# Mutating a nanobody against a Mesorhizobium cold-shock protein

The target is a cold-shock protein from Mesorhizobium.

Target sequence: MESEGTVKWYNPQKGFGFIAPENGEKDIFVHATALTRSGLSMLMEGQKVFVQCGQGKKGLEVRSIRLA

Starting nanobody, numbered sequentially along the chain: QVQLVESGGGVVQPGRSLRLSCAASGSFLAIYRMGWYRQAPGKQRELVASIGVFSGRTNYADSVKGRFTISRDNSKNTMYLQMNSLKPEDTAVYYCYAEVAYETSSGVYKYARYWGQGTQVTVSS

This is the structural model for those sequences.
């Protein structure tokens, strides 16, 4: 199931960032490896996205992502 | 904790320039946005300019577009506001701010906005 969100920030040098869910729940961690699997090289603050999430070390983590 | 240290304020004549600086230090996961607010006597604090730390995207109040430029030096965690063609209406206390992500001792991510103490800019003949 895909969730809609907005890129809150993404640090391209360190290769991670966070997605703010549309529904206002906790921000979702995203690592560069999920971007690469999804055919993306980076994210920009404010981009609308659809994500599929799974459980990671510190909570929900992006498994796949596409631009809206 | 994040500390913001401002510099560059002062008294200048109309039409002149000033450059404000804000250096950020402390413990954080990320500073992801920085900027300036200002507050003139009898007015509410208003956004002047902001910049996304990773995106470089800038935002300006309409009253300063074309005259003020915000920029950042990644190597120093320092943000600048170049203020050209200053007008008496720009007289205010200018506050640096930063939006910060940090991790609590319990492993929870939190976000907070931090403020500098402010620097006075006075534009007067």

All structures and binding outcomes here are computed predictions, untested by experiment.

## 1. A101V and Y111T

The predicted outcome of A101V with Y111T is a loss of binding to the target. In the parent, the binder's CDR3 places Ala101 against target Trp9, while Tyr111 contacts target Lys8 and hydrogen-bonds to Asp27. The candidate has no reliable pose, so crowding by valine cannot be distinguished from threonine's shorter reach. The starting design remains the parent.

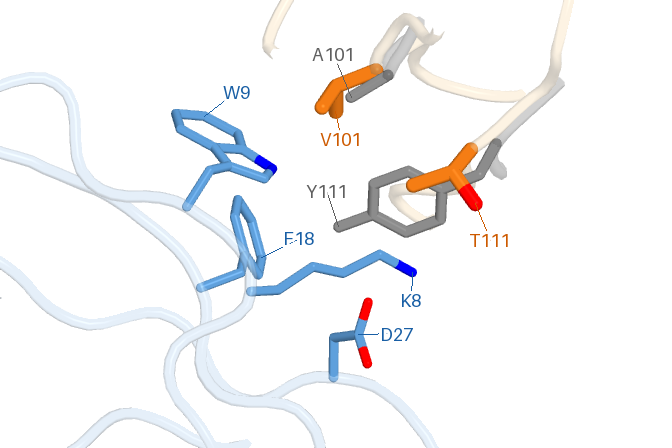
A101V and Y111T laid onto the parent's pose near target Lys8, Trp9, Phe18 and Asp27, with old side chains gray, new ones orange and target residues blue. These views use one predicted model apiece and draw its polar contacts as dashes; the text counts only contacts that most of the models share.

## 2. Y32V and S55N

Y32V and S55N together make predicted binding much weaker. The parent's Tyr32, in CDR1, rests on target Lys8 and Trp9, and its Ser55, in CDR2, hydrogen-bonds to target Glu45. Valine offers less surface than tyrosine and asparagine shifts the polar group, but the candidate's placement is too uncertain to show which matters. Neither is kept.

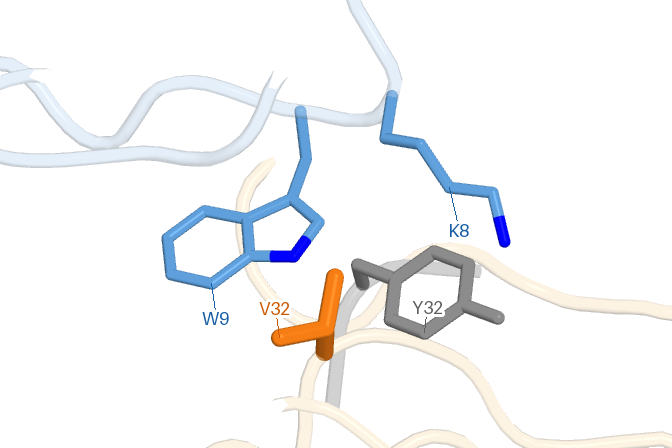
Y32V beside target Lys8 and Trp9.

## 3. Y111F

Following Y111F, the binder is predicted to bind more strongly. Removing the hydroxyl costs the hydrogen bond to target Asp27, and the Lys8 contact also goes, but the ring now lies against Trp9 and Phe18 as well as Asp27. Engaging these exposed aromatics appears to outweigh the losses. This candidate becomes the parent.

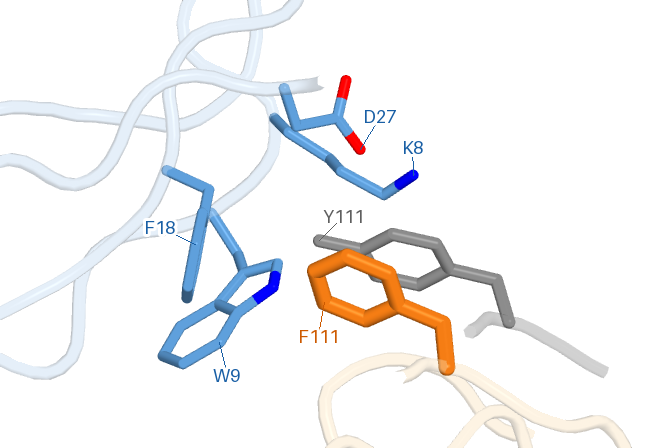
Y111F among target Lys8, Trp9, Phe18 and Asp27.

## 4. Y32I and S55N

The computed outcome of Y32I with S55N is a large loss of binding. No dependable pose emerges, leaving the fate of the contacts with target Lys8, Trp9 and Glu45 unknown. Isoleucine, like valine, may substitute poorly for a flat ring, but both candidates share S55N, which could be responsible instead. The parent is unchanged.

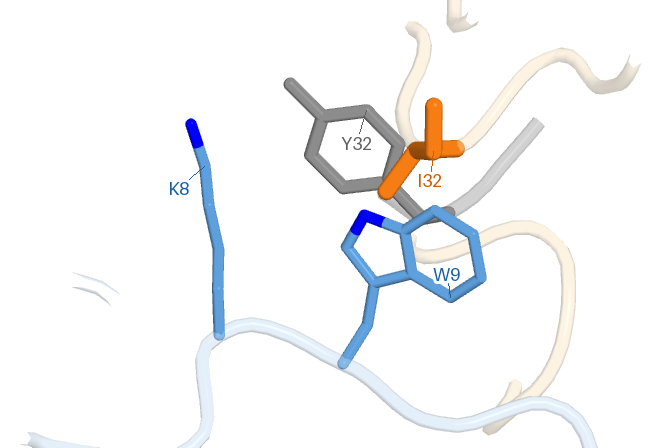
Y32I beside target Lys8 and Trp9.

## 5. R57S and F111T

R57S and F111T make modelled binding weaker. In the parent, CDR2's Arg57 hydrogen-bonds to the backbone of target Glu45, and Phe111 covers target Trp9, Phe18 and Asp27. Both replacements are shorter and may fail to reach those partners, although the model cannot place this candidate with confidence. Both are discarded.

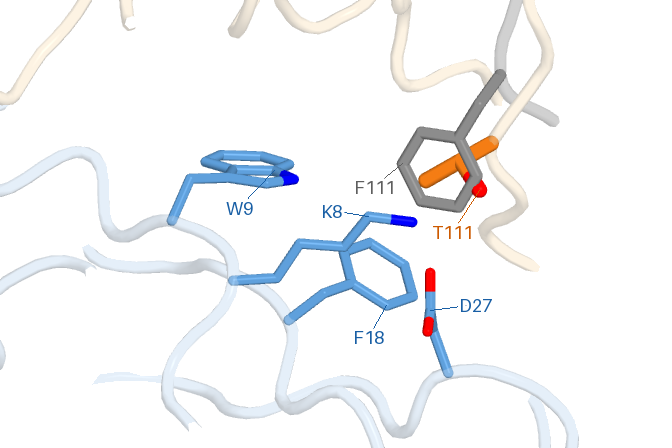
F111T near target Lys8, Trp9, Phe18 and Asp27.

## 6. V108R and F111Q

Following V108R and F111Q, the binder is expected to bind much more strongly. In CDR3, Val108 has no persistent target contact, whereas Arg108 lies against target Lys58 and Gly59. Gln111 retains the contact with target Phe18 and hydrogen-bonds to Lys8, Trp9 and Asp27. Its amide can both donate and accept hydrogen bonds, which plausibly suits this mix of charged and aromatic neighbors.

Other binder residues adjust. The Leu29 backbone gains a hydrogen bond to target Lys14, Arg57 settles against Glu45, Tyr109 moves from Phe18 to Phe16, and Glu103 loses its salt bridge to Lys58. This comparison alone cannot divide the credit between the mutations, and both pass into the new parent.

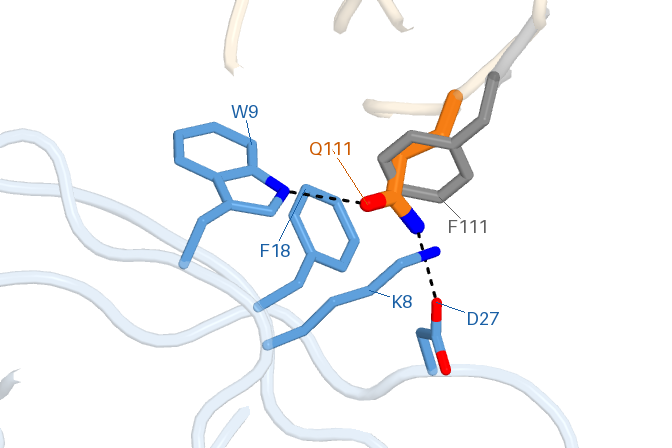
F111Q among target Lys8, Trp9, Phe18 and Asp27.

## 7. S105P and R108V

The predicted outcome of S105P with R108V is no real change in binding. Neither serine nor proline at CDR3 position 105 holds a target contact, and Val108 still touches target Lys58 while giving up Gly59. Arg108 thus appears dispensable, which points to Gln111 as the main source of the preceding gain. The parent is retained.

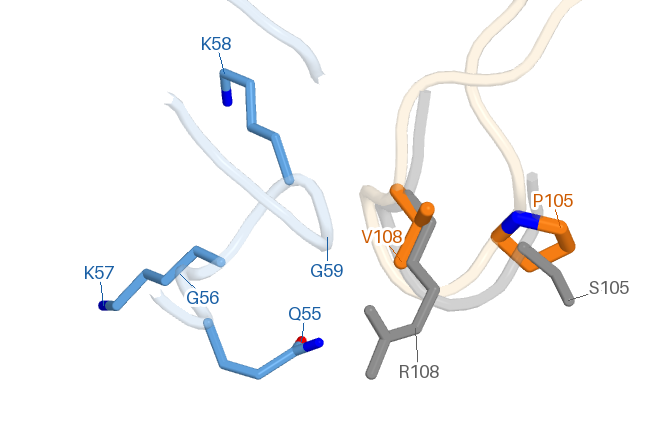
R108V and S105P near the target segment from Gln55 to Gly59.

## 8. G107W and Y109W

G107W and Y109W make predicted binding much weaker. In CDR3, Gly107 only grazes target Lys57 and Lys58, while Trp107 rests on Lys58. The parent's Tyr109 contacts target Phe16, Phe29 and Lys58, and forms a backbone-to-backbone hydrogen bond with Lys58. Trp109 loses that bond and exchanges Phe16 for Phe18. The added bulk, or the loss of glycine's flexibility, may displace the loop. Neither mutation is carried forward.

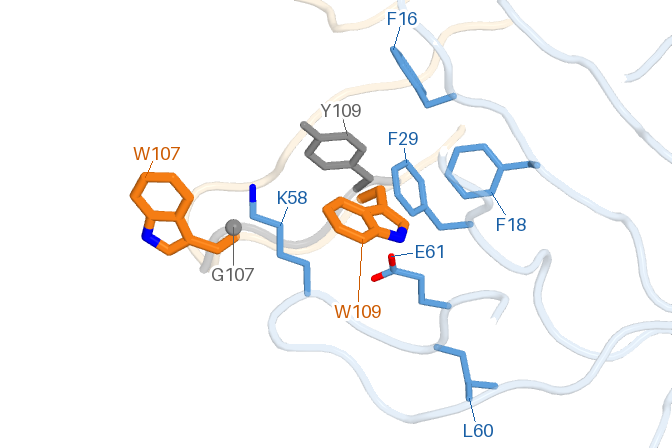
Y109W and G107W near target Phe16, Phe18, Phe29 and Lys58.

## 9. Y32Q and Q111K

Following Y32Q and Q111K, the binder is predicted to bind much more weakly. Gln32 removes the ring that lies on target Lys8 and Trp9. Lys111 cannot accept hydrogen bonds through its side chain as glutamine does, and it would bring a positive charge near target Lys8. Either could be damaging, but no trustworthy pose is available to tell. The parent stands.

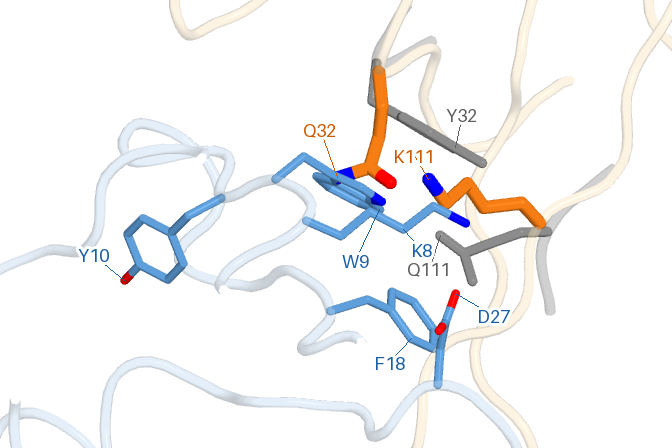
Y32Q and Q111K laid onto the parent's pose near target Lys8, Trp9, Tyr10, Phe18 and Asp27.

## 10. A30L and Q111V

The modelled outcome of A30L with Q111V is a large loss of binding. CDR1's Ala30 sits against target Trp9, where leucine may be too large, and a valine side chain cannot reproduce the hydrogen bonds of Gln111. These explanations are tentative because the pose is unresolved. Both mutations are dropped.

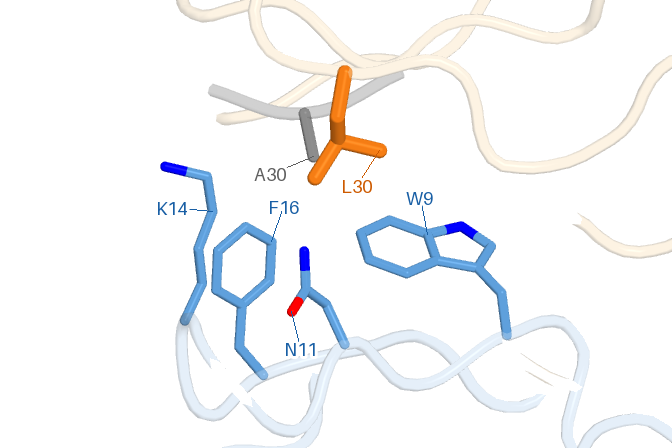
A30L near target Trp9, Asn11, Lys14 and Phe16.

## 11. G52R

G52R makes essentially no difference to predicted binding. CDR2's Gly52 scarcely reaches target Glu45, whereas Arg52 forms a salt bridge with it. The binder's Arg57 also switches from packing to a salt bridge there, but Arg33 loses its own. The arginines seem to compete for the same carboxylate, so extra charge brings no net benefit. Gly52 stays.

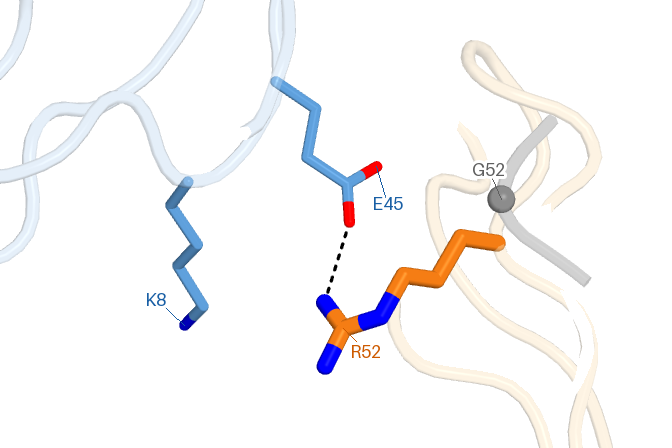
G52R near target Lys8 and Glu45.

## 12. Y109F

Following Y109F, the binder is expected to bind about as strongly as before. Phe109 preserves the contacts with target Phe16, Phe29 and Lys58, including the backbone hydrogen bond. The ring appears to do the work, with little help from the hydroxyl. The parent keeps Tyr109.

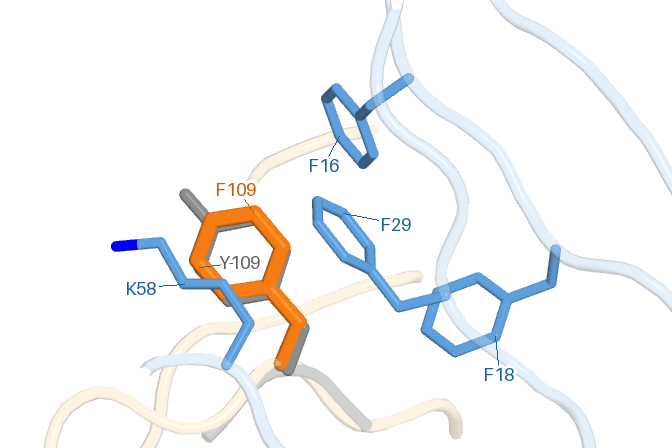
Y109F among target Phe16, Phe18, Phe29 and Lys58.

## 13. Q111G

The computed outcome of Q111G is a large loss of binding. Glycine keeps none of glutamine's contacts with target Lys8, Trp9, Phe18 and Asp27. The binder's Tyr109 slips from target Phe16 back to Phe18 and loses its backbone bond to Lys58. Arg108 also leaves Lys58, and Glu103 regains its salt bridge there. This single mutation shows that Gln111 matters in the model, probably both directly and by positioning CDR3, and the parent retains it.

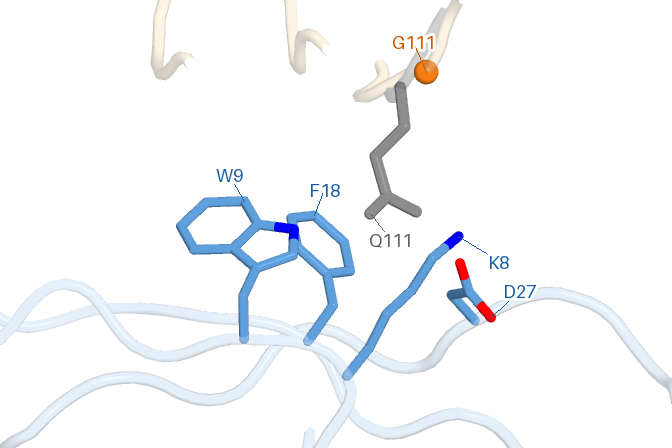
Q111G near target Lys8, Trp9, Phe18 and Asp27.

## 14. Y109Q

Y109Q makes predicted binding weaker. Gln109 touches target Phe18 and Phe29 but loses Phe16 and Lys58, including the backbone bond, and the return of the binder's Glu103 salt bridge to Lys58 does not compensate. Taken with the phenylalanine and tryptophan candidates, this suggests that a six-membered aromatic ring fits the patch best. The mutation is not kept.

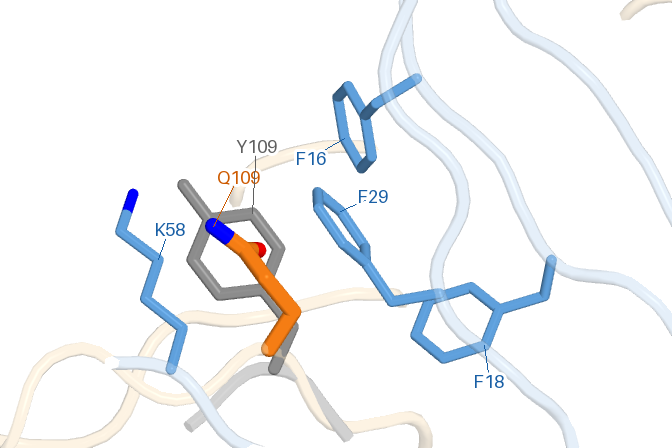
Y109Q among target Phe16, Phe18, Phe29 and Lys58.

## 15. A30S and E99D

Following A30S and E99D, the binder is predicted to bind more strongly. Ser30 keeps alanine's contact with target Trp9 and adds a hydrogen bond to Asn11 with little extra bulk. CDR3 position 99 makes no lasting target contact as either glutamate or aspartate. The new bond is the visible explanation, although an indirect effect of Asp99 cannot be excluded. Both mutations enter the new parent.

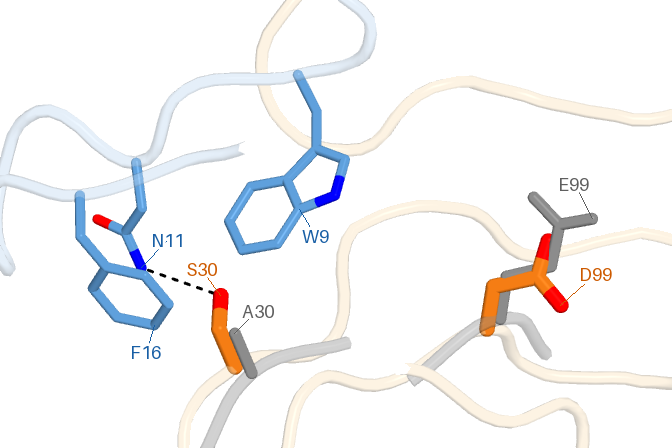
A30S and E99D, shown with target Trp9, Asn11 and Phe16.

## 16. S30I and R57I

The predicted outcome of S30I with R57I is a loss of binding. Ile30 touches target Trp9, Asn11, Lys14 and Phe16 but loses the hydrogen bond to Asn11, while Ile57 contacts target Glu45 as arginine does. The binder's Leu29 loses its hold on Lys14 and Phe16, Phe54 leaves Pro12, and Tyr109 picks up Phe18. Ile30 may crowd out its neighbor, though removing a positive charge near Glu45 could also contribute. The parent is retained.

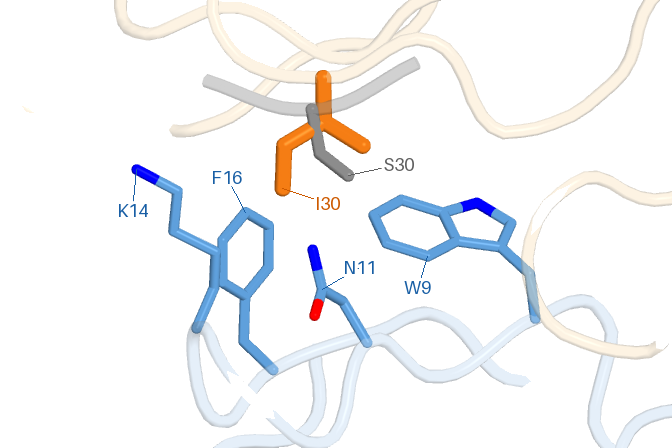
S30I among target Trp9, Asn11, Lys14 and Phe16.

## The final design and what the target favors

The best design is candidate 15, carrying A30S, E99D, V108R and Y111Q. Its interface is modelled with confidence, and its predicted binding is much stronger than that of the starting nanobody.

Final sequence: QVQLVESGGGVVQPGRSLRLSCAASGSFLSIYRMGWYRQAPGKQRELVASIGVFSGRTNYADSVKGRFTISRDNSKNTMYLQMNSLKPEDTAVYYCYADVAYETSSGRYKQARYWGQGTQVTVSS

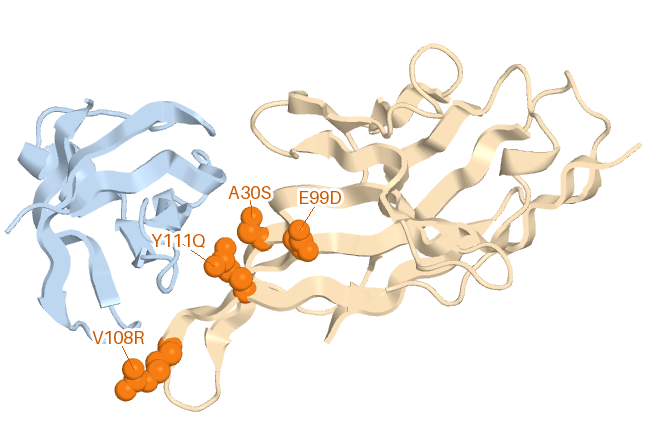
The final complex, with the target pale blue, the binder pale orange and side chains that differ from the start as orange spheres.

The predictions favor a binder that covers the target's exposed aromatics and hydrogen-bonds to the polar residues around them. The clearest preferences lie in CDR3. Glutamine at binder position 111 links target Lys8, Trp9 and Asp27 while resting on Phe18. Tyrosine or phenylalanine at 109 covers Phe16 and Phe29, with its backbone bonded to Lys58. Binder positions 105 and 108 appear more tolerant.

Around target Trp9, the favored design has a small polar serine at 30, alanine at 101 and aromatics at 32 and 54, with Leu29 on nearby Phe16. Its Arg33, Ser55 and Arg57 meet target Glu45. Support for these choices is less direct, because each is either mutated only in a pair or left untested.

The predictions argue against removing the side chain at 111 or the ring at 109. With less certainty, they disfavor threonine, valine or lysine at 111, bulky aliphatics at 30, loss of the ring at 32, and paired tryptophans at 107 and 109. Another arginine near target Glu45 offers no predicted gain.